Engineer: A lysine on a loop, next to a leucine and a largely hydrophobic helical patch, marks this site on the Stage 0 sporulation protein A homolog from Bacillota. Our binder is a nanobody, numbered sequentially along its chain.

The target sequence is: MRILIAEDDLGSRVYMQHFLKCFGECDLTADGIETVDAFLMAWEEGEPYDLICLDIMMPKLDGLKVLKIIRDLEKKDRLKKISRQPSL

The starting nanobody is: QVQLQESGGGLVQAGGSLRLSCAASGTDISRYAMGWYRQAPGKQREWVAGITTIDIAAYADFVKGRFTISRDNAKNTVFLQMNSLKPEDTAVYYCNREGKYRDPRPVPWGKGTQVTVSS

A model of the two together, with the target as the first chain:
Amino acid sequence: MRILIAEDDLGSRVYMQHFLKCFGECDLTADGIETVDAFLMAWEEGEPYDLICLDIMMPKLDGLKVLKIIRDLEKKDRLKKISRQPSL
Amino acid sequence: QVQLQESGGGLVQAGGSLRLSCAASGTDISRYAMGWYRQAPGKQREWVAGITTIDIAAYADFVKGRFTISRDNAKNTVFLQMNSLKPEDTAVYYCNREGKYRDPRPVPWGKGTQVTVSS
């Protein structure tokens, strides 16, 4: 299980990692730009995260903006795959 | 030895425009998120804008649509187009790599480029 923990507070980040490490490998990010990049890197490698823990209060891009970016990227990828299929 | 060289600053009247450039060497900027920061005298350096590896841009609230971050990966260069400049935009502007996830090694700050906006 591959887990992304996006949290700017060091104490909260360490606590969440300690709690979740028994379920899988945890990657840690501290701001919204780093979080989007971690998501993209994992997705491009073909090993997307199974769980993404997003703190709302993050610098640069807050967790809600990050969530919207991730959802938009997933939607575009799905539409791109559909548009490549021959029409009937 | 990552090196960052900022340019394009200068003196401009309020309402004017400037385009800043950040030429990078020793790193391939196409692999990293990049950002612009600024520092006014007596203040801490503050984040202005960032751009992801897929050209999704983010801006500090004070930008309010006036600035645009972009990059040219072939030239290994990041840009900041600054429009509708205000006296409070007066600062030294710096670029750097964003985030530590892809590479935790610190990138030395460049000398920056001075932007001065007169009223």

Analyst: That lysine is the target's Lys60. Every structure and binding effect here is computed, not measured.

Engineer: Would replacing the binder's glycine 50 with leucine and tyrosine 101 with arginine outcompete the start?

Analyst: No, it is predicted to lose. In CDR2, Leu50 packs against target Ile33 and Leu61, where glycine made little contact. In CDR3, Arg101 pairs with target Glu34 but gives up tyrosine's hydrogen bonds to Asp27 and Tyr49. The pose shifts, and either replacement could be responsible.

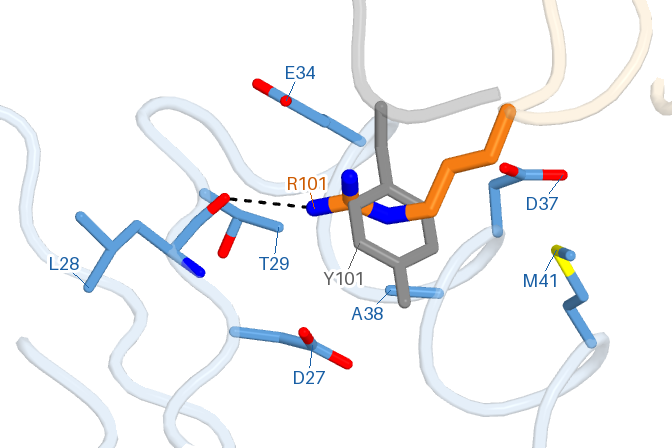
Tyrosine 101 to arginine near target Asp27, Glu34 and Met41, with the old side chain gray, the new orange and target residues blue. Throughout, dashed lines are the polar contacts of just the one model drawn; the text goes by what most predictions agree on, which may be fewer bonds.

Engineer: Can lysine 100 to asparagine, in CDR3, out-bind the start?

Analyst: No, the prediction is a tie. Lysine only grazes target Glu34, while asparagine rests on Met41. Binder Thr53 gains hydrogen bonds and Tyr101 loses some, perhaps an even trade.

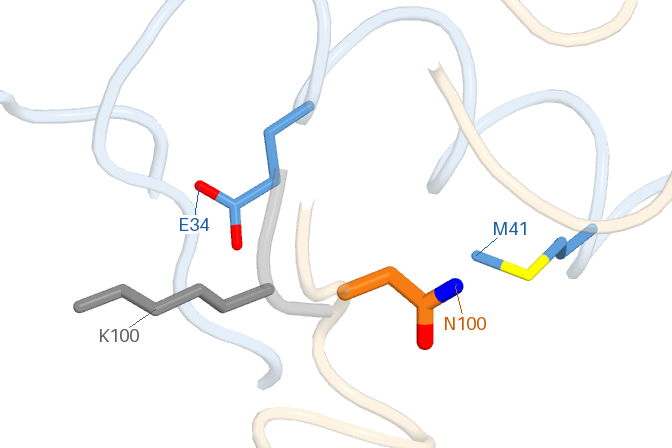
Lysine 100 to asparagine, with target Glu34 and Met41.

Engineer: What happens with isoleucine 54 to threonine, in CDR2?

Analyst: Predicted binding stays put. The smaller, polar side chain keeps target Leu40 and exchanges Leu73 for Glu44, suggesting that this spot tolerates some polarity.

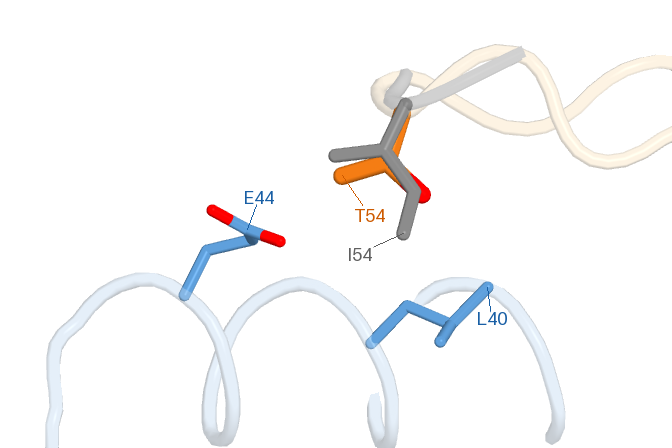
Isoleucine 54 to threonine near target Leu40 and Glu44, with the old binder laid onto the new pose.

Engineer: Glycine 99 to isoleucine, in CDR3, would impair recognition. True?

Analyst: Not true; modelled recognition holds steady. Isoleucine packs against target Glu34, which glycine hardly reaches, but a hydrocarbon probably gains little beside an acid.

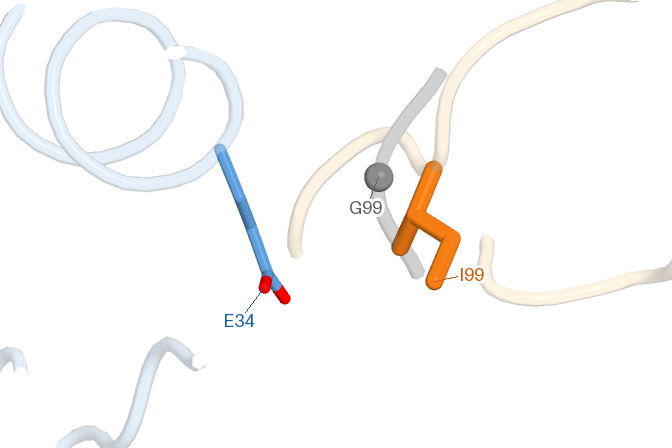
Glycine 99 to isoleucine, with target Glu34.

Engineer: Would glutamate 98 to tryptophan, also in CDR3, outcompete the start?

Analyst: No, it is predicted to lose badly. Glutamate packs on target Ile33 and forms a salt bridge with Lys60, which a bulky, neutral ring cannot do. The mutant has no reliable pose, so its contacts are unknown.

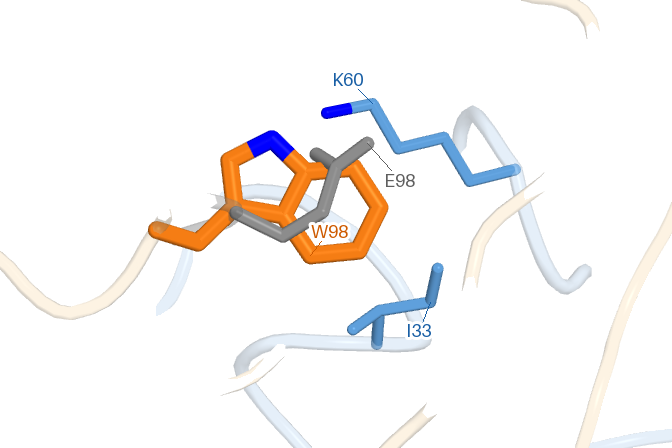
Glutamate 98 to tryptophan near target Ile33 and Lys60, with the mutant laid onto the earlier pose.

Engineer: Can glutamate 98 to aspartate out-bind the start?

Analyst: Yes, in the predictions it can. Aspartate keeps the salt bridge and the Ile33 contact, and also packs against target Lys60, as binder Ala58 now does. The shorter acid may allow a closer fit, despite the like charge of target Asp31 nearby. This mutant becomes the best design so far.

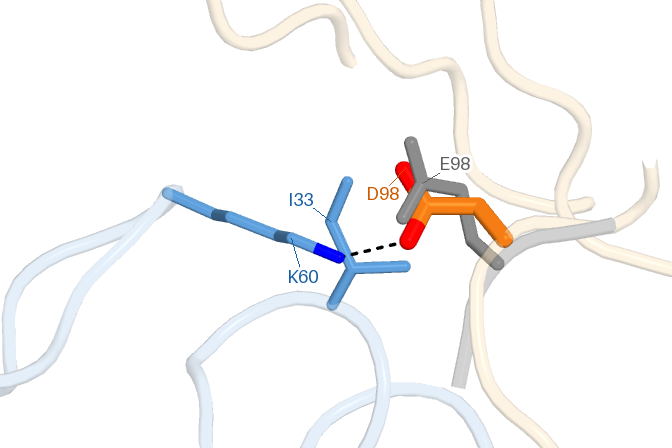
Glutamate 98 to aspartate, with target Ile33 and Lys60.

Engineer: What if we add alanine 57 to tyrosine and tyrosine 101 to lysine?

Analyst: Predicted binding decreases. Position 57 in CDR2 only brushes target Leu61 with either side chain. Lys101 finds the backbone of target Leu28 but loses the hydrogen bonds to Asp27 and Tyr49 and the packing on Thr29 and Glu34. Removing the ring is a plausible cause, though the replacements are not separated.

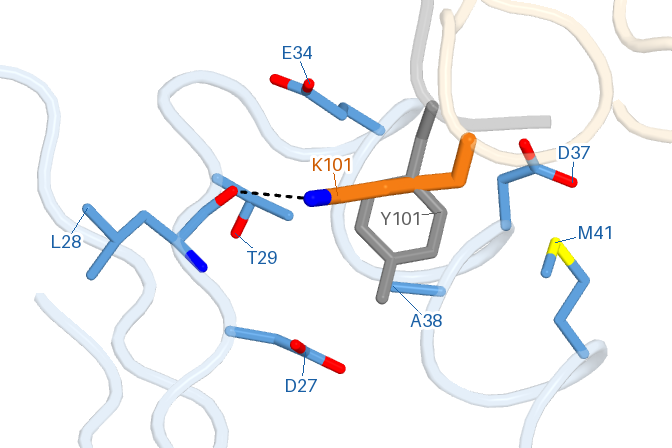
Tyrosine 101 to lysine, with target Asp27, Leu28, Thr29 and Glu34.

Engineer: Aspartate 98 to histidine with tyrosine 101 to isoleucine would impair recognition. True?

Analyst: True, as modelled. His98 touches target Ile33 and Glu34 but has no bridge to Lys60. Ile101 lies against target Asp27 and Thr29, without tyrosine's hydrogen bonds or its reach to Ala38 and Met41. Either loss could matter.

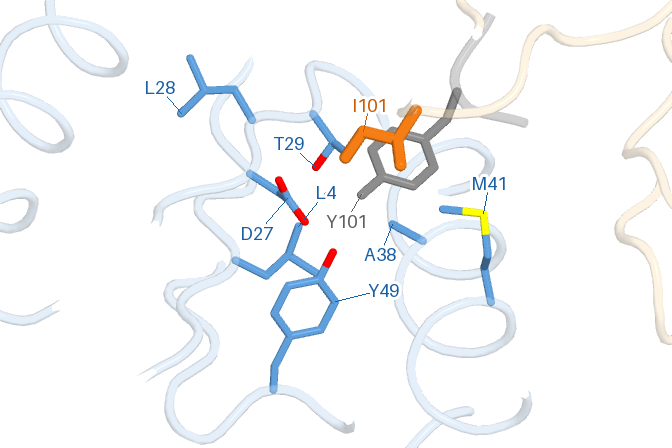
Tyrosine 101 to isoleucine, with target Asp27, Thr29, Ala38, Met41 and Tyr49.

Engineer: Would threonine 52 to glutamate, in CDR2, outcompete the best design so far?

Analyst: No, it would be expected to lose. Both side chains pack on target Ile33 and Val36, but glutamate brings a negative charge close to Asp37. Repulsion probably outweighs binder Arg102's new salt bridge to that same aspartate.

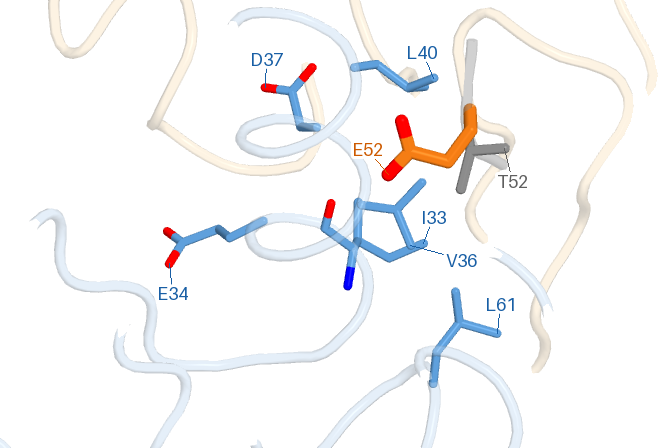
Threonine 52 to glutamate, with target Ile33, Val36 and Asp37.

Engineer: Can alanine 33 to proline with isoleucine 56 to valine out-bind the best design so far?

Analyst: Yes, it is predicted to. In CDR1, Pro33 settles against target Ile33 and Asp37, which alanine scarcely meets, and its ring may stiffen the loop. In CDR2, Val56 keeps isoleucine's contacts with target Leu61 and Ile69. Binder Arg102 also gains a bridge to Asp37. This mutant alone cannot apportion the credit, and both replacements carry forward with Asp98.

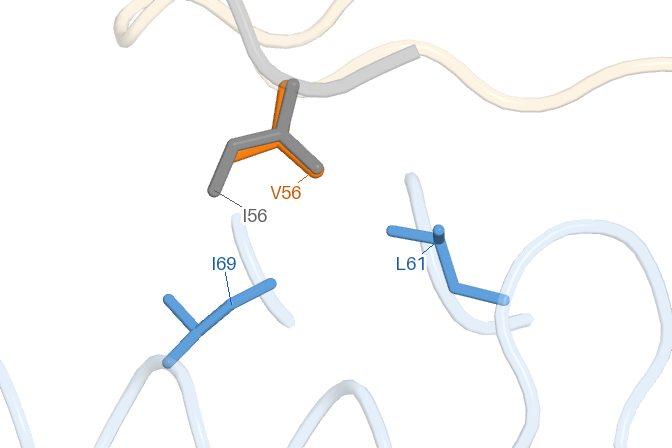
Isoleucine 56 to valine, with target Leu61 and Ile69.

Engineer: What does aspartate 98 to tyrosine do?

Analyst: Computed binding decreases. Tyrosine still packs on target Ile33 and hydrogen-bonds to Lys60, but a neutral hydroxyl seems a poor substitute for a charged partner.

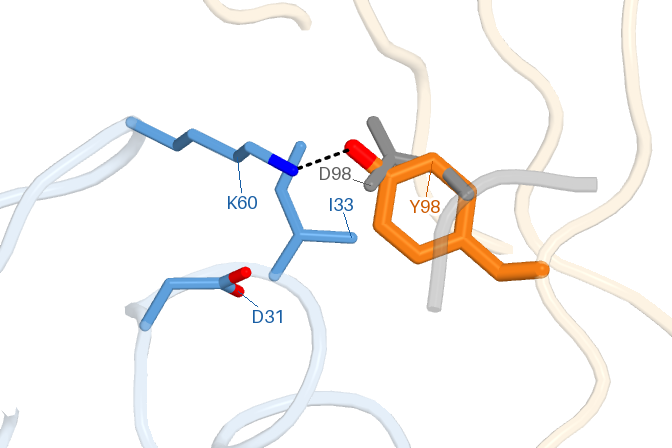
Aspartate 98 to tyrosine, with target Asp31, Ile33 and Lys60.

Engineer: Alanine 58 to glutamate, in CDR2, would impair recognition. True?

Analyst: True, and severely in the predictions. Alanine nestles against target Lys60 and Leu61. Glutamate keeps Leu61 and gains a salt bridge to Lys65, but leaves Lys60, while binder Thr52 and Val56 lose hydrophobic contacts. The space may be too tight for a long, charged side chain, even with a partner available.

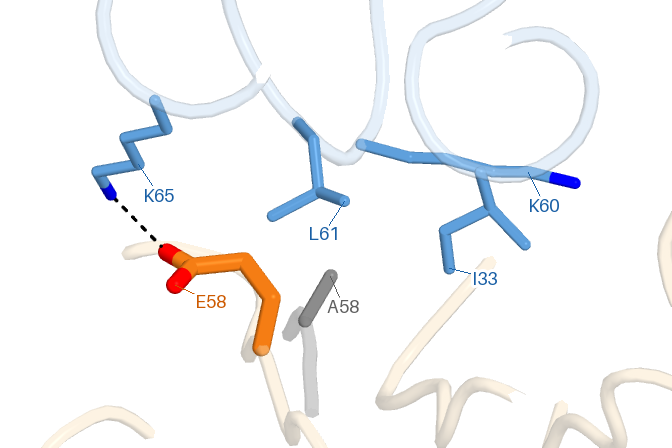
Alanine 58 to glutamate, with target Lys60, Leu61 and Lys65.

Engineer: Would aspartate 98 to tryptophan outcompete the best design so far?

Analyst: No, the expectation is that it loses. The ring spreads over target Ile33, Glu34 and Asp37 but abandons Lys60. Added surface apparently cannot make up for that salt bridge.

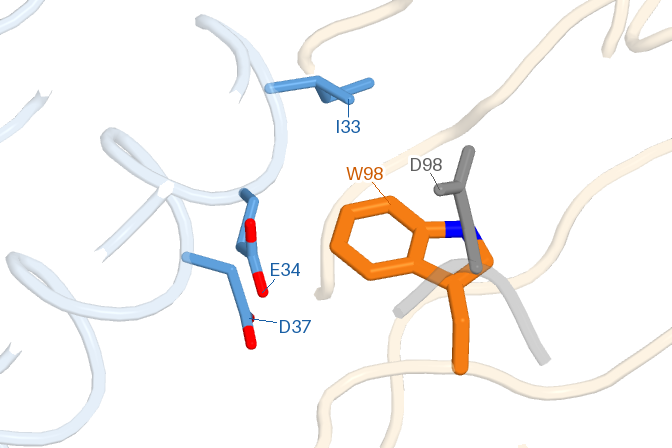
Aspartate 98 to tryptophan near target Ile33, Glu34 and Asp37, with the old binder laid onto the new pose.

Engineer: Can proline 33 to histidine with lysine 100 to tyrosine out-bind the best design so far?

Analyst: No, it is predicted to fall far short. His33 keeps proline's contacts and adds a hydrogen bond to target Asp37, while Tyr100, like lysine, hardly meets Glu34. Binder Thr52 and Val56 lose some packing, but the contacts do not explain so large a drop or show which replacement causes it.

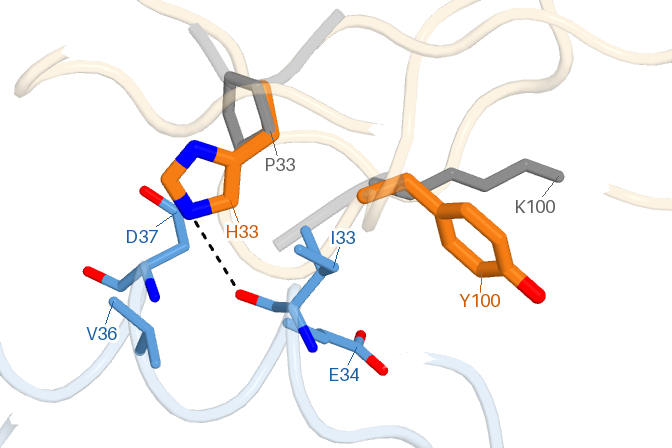
Proline 33 to histidine and lysine 100 to tyrosine, with target Ile33, Glu34 and Asp37.

Engineer: Suppose we introduce glycine 99 to asparagine and arginine 102 to histidine, both in CDR3. What happens?

Analyst: Modelled binding decreases. Asn99, like glycine, makes little contact. His102 keeps target Met41, but offers a hydrogen bond to Asp37 in place of arginine's salt bridges to Asp37 and Glu44. The lost charge is a likely cause, though it is not isolated.

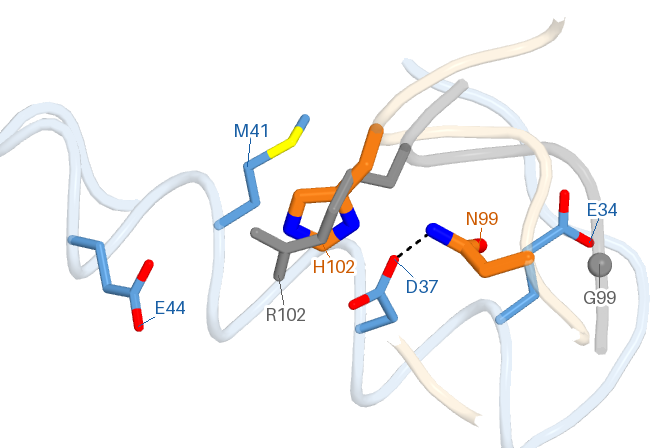
Glycine 99 to asparagine and arginine 102 to histidine, with target Glu34, Asp37, Met41 and Glu44.

Engineer: Valine 56 to isoleucine would impair recognition. True?

Analyst: Not true; predicted recognition stays steady, and valine remains. Both side chains pack on target Leu61 and Ile69. Since undoing this replacement makes no clear difference, binder Pro33 probably accounts for the earlier paired gain.

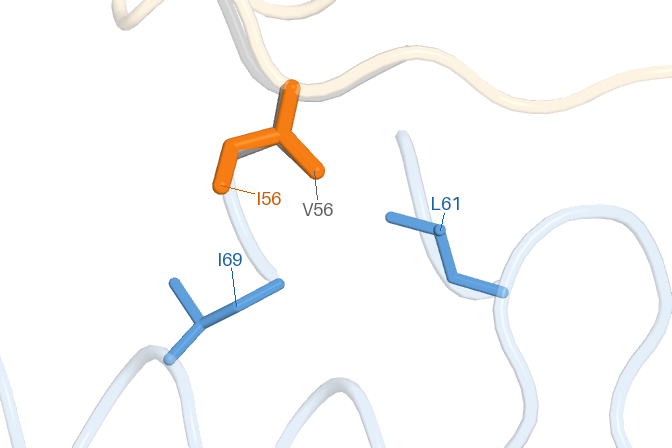
Valine 56 to isoleucine, with target Leu61 and Ile69.

Engineer: Would isoleucine 54 to leucine outcompete the best design so far?

Analyst: Yes, it is predicted to, and it carries forward. Isoleucine here touches only target Leu40, whereas leucine, branching farther from the backbone, also reaches Met41 and Glu44. Framework Tyr37 engages target Lys60 too. That wider coverage may outweigh the packing lost by binder Pro33, Thr52 and Val56.

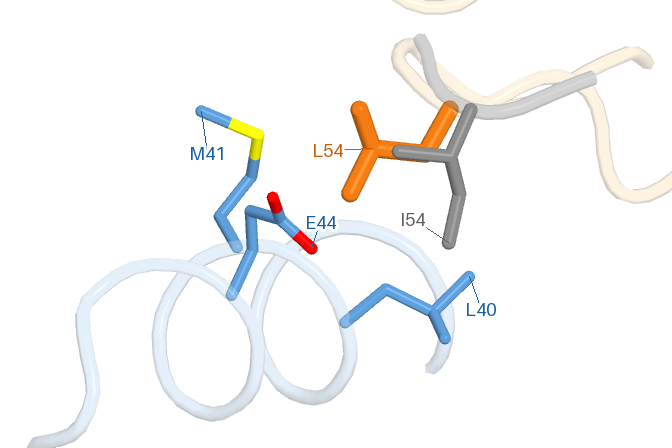
Isoleucine 54 to leucine near target Leu40, Met41 and Glu44, with the old binder laid onto the new pose.

Engineer: Which design is best overall?

Analyst: The one combining alanine 33 to proline, isoleucine 54 to leucine, isoleucine 56 to valine and glutamate 98 to aspartate. It is predicted to bind far better than the start, with a confidently modelled interface.

Its sequence is: QVQLQESGGGLVQAGGSLRLSCAASGTDISRYPMGWYRQAPGKQREWVAGITTLDVAAYADFVKGRFTISRDNAKNTVFLQMNSLKPEDTAVYYCNRDGKYRDPRPVPWGKGTQVTVSS

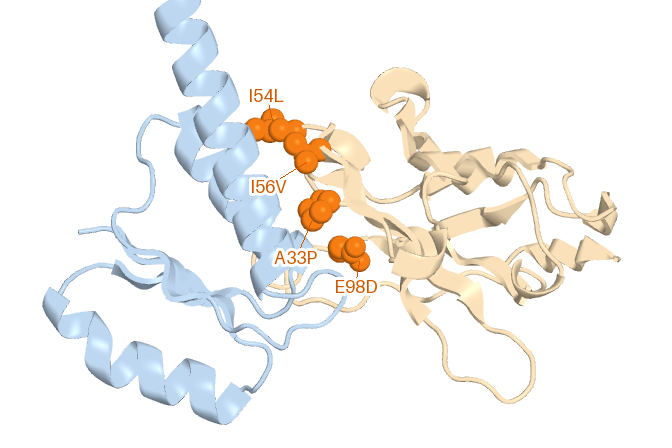
The final complex, with the target pale blue, the binder pale orange and side chains that differ from the start as orange spheres.

Engineer: So what does this target want from a binder?

Analyst: The predictions favor an acid at binder position 98, preferably aspartate, facing target Lys60. Framework Tyr37 and Trp47 flank that lysine, though neither is varied. They also favor proline at 33 against target Asp37, leucine at 54 across Leu40, Met41 and Glu44, valine or isoleucine at 56 on the hydrophobic patch, and a small alanine at 58 beside Leu61. Tyr101 and Arg102 look worth keeping for their contacts along the helix bearing Asp37, although both are only replaced in double mutants. Positions 99 and 100 tolerate the single replacements tried.

The predictions disfavor aromatic rings at 98 and glutamate at 52 or 58. A new salt bridge or hydrogen bond does not guarantee better predicted binding, especially when the packing around it suffers.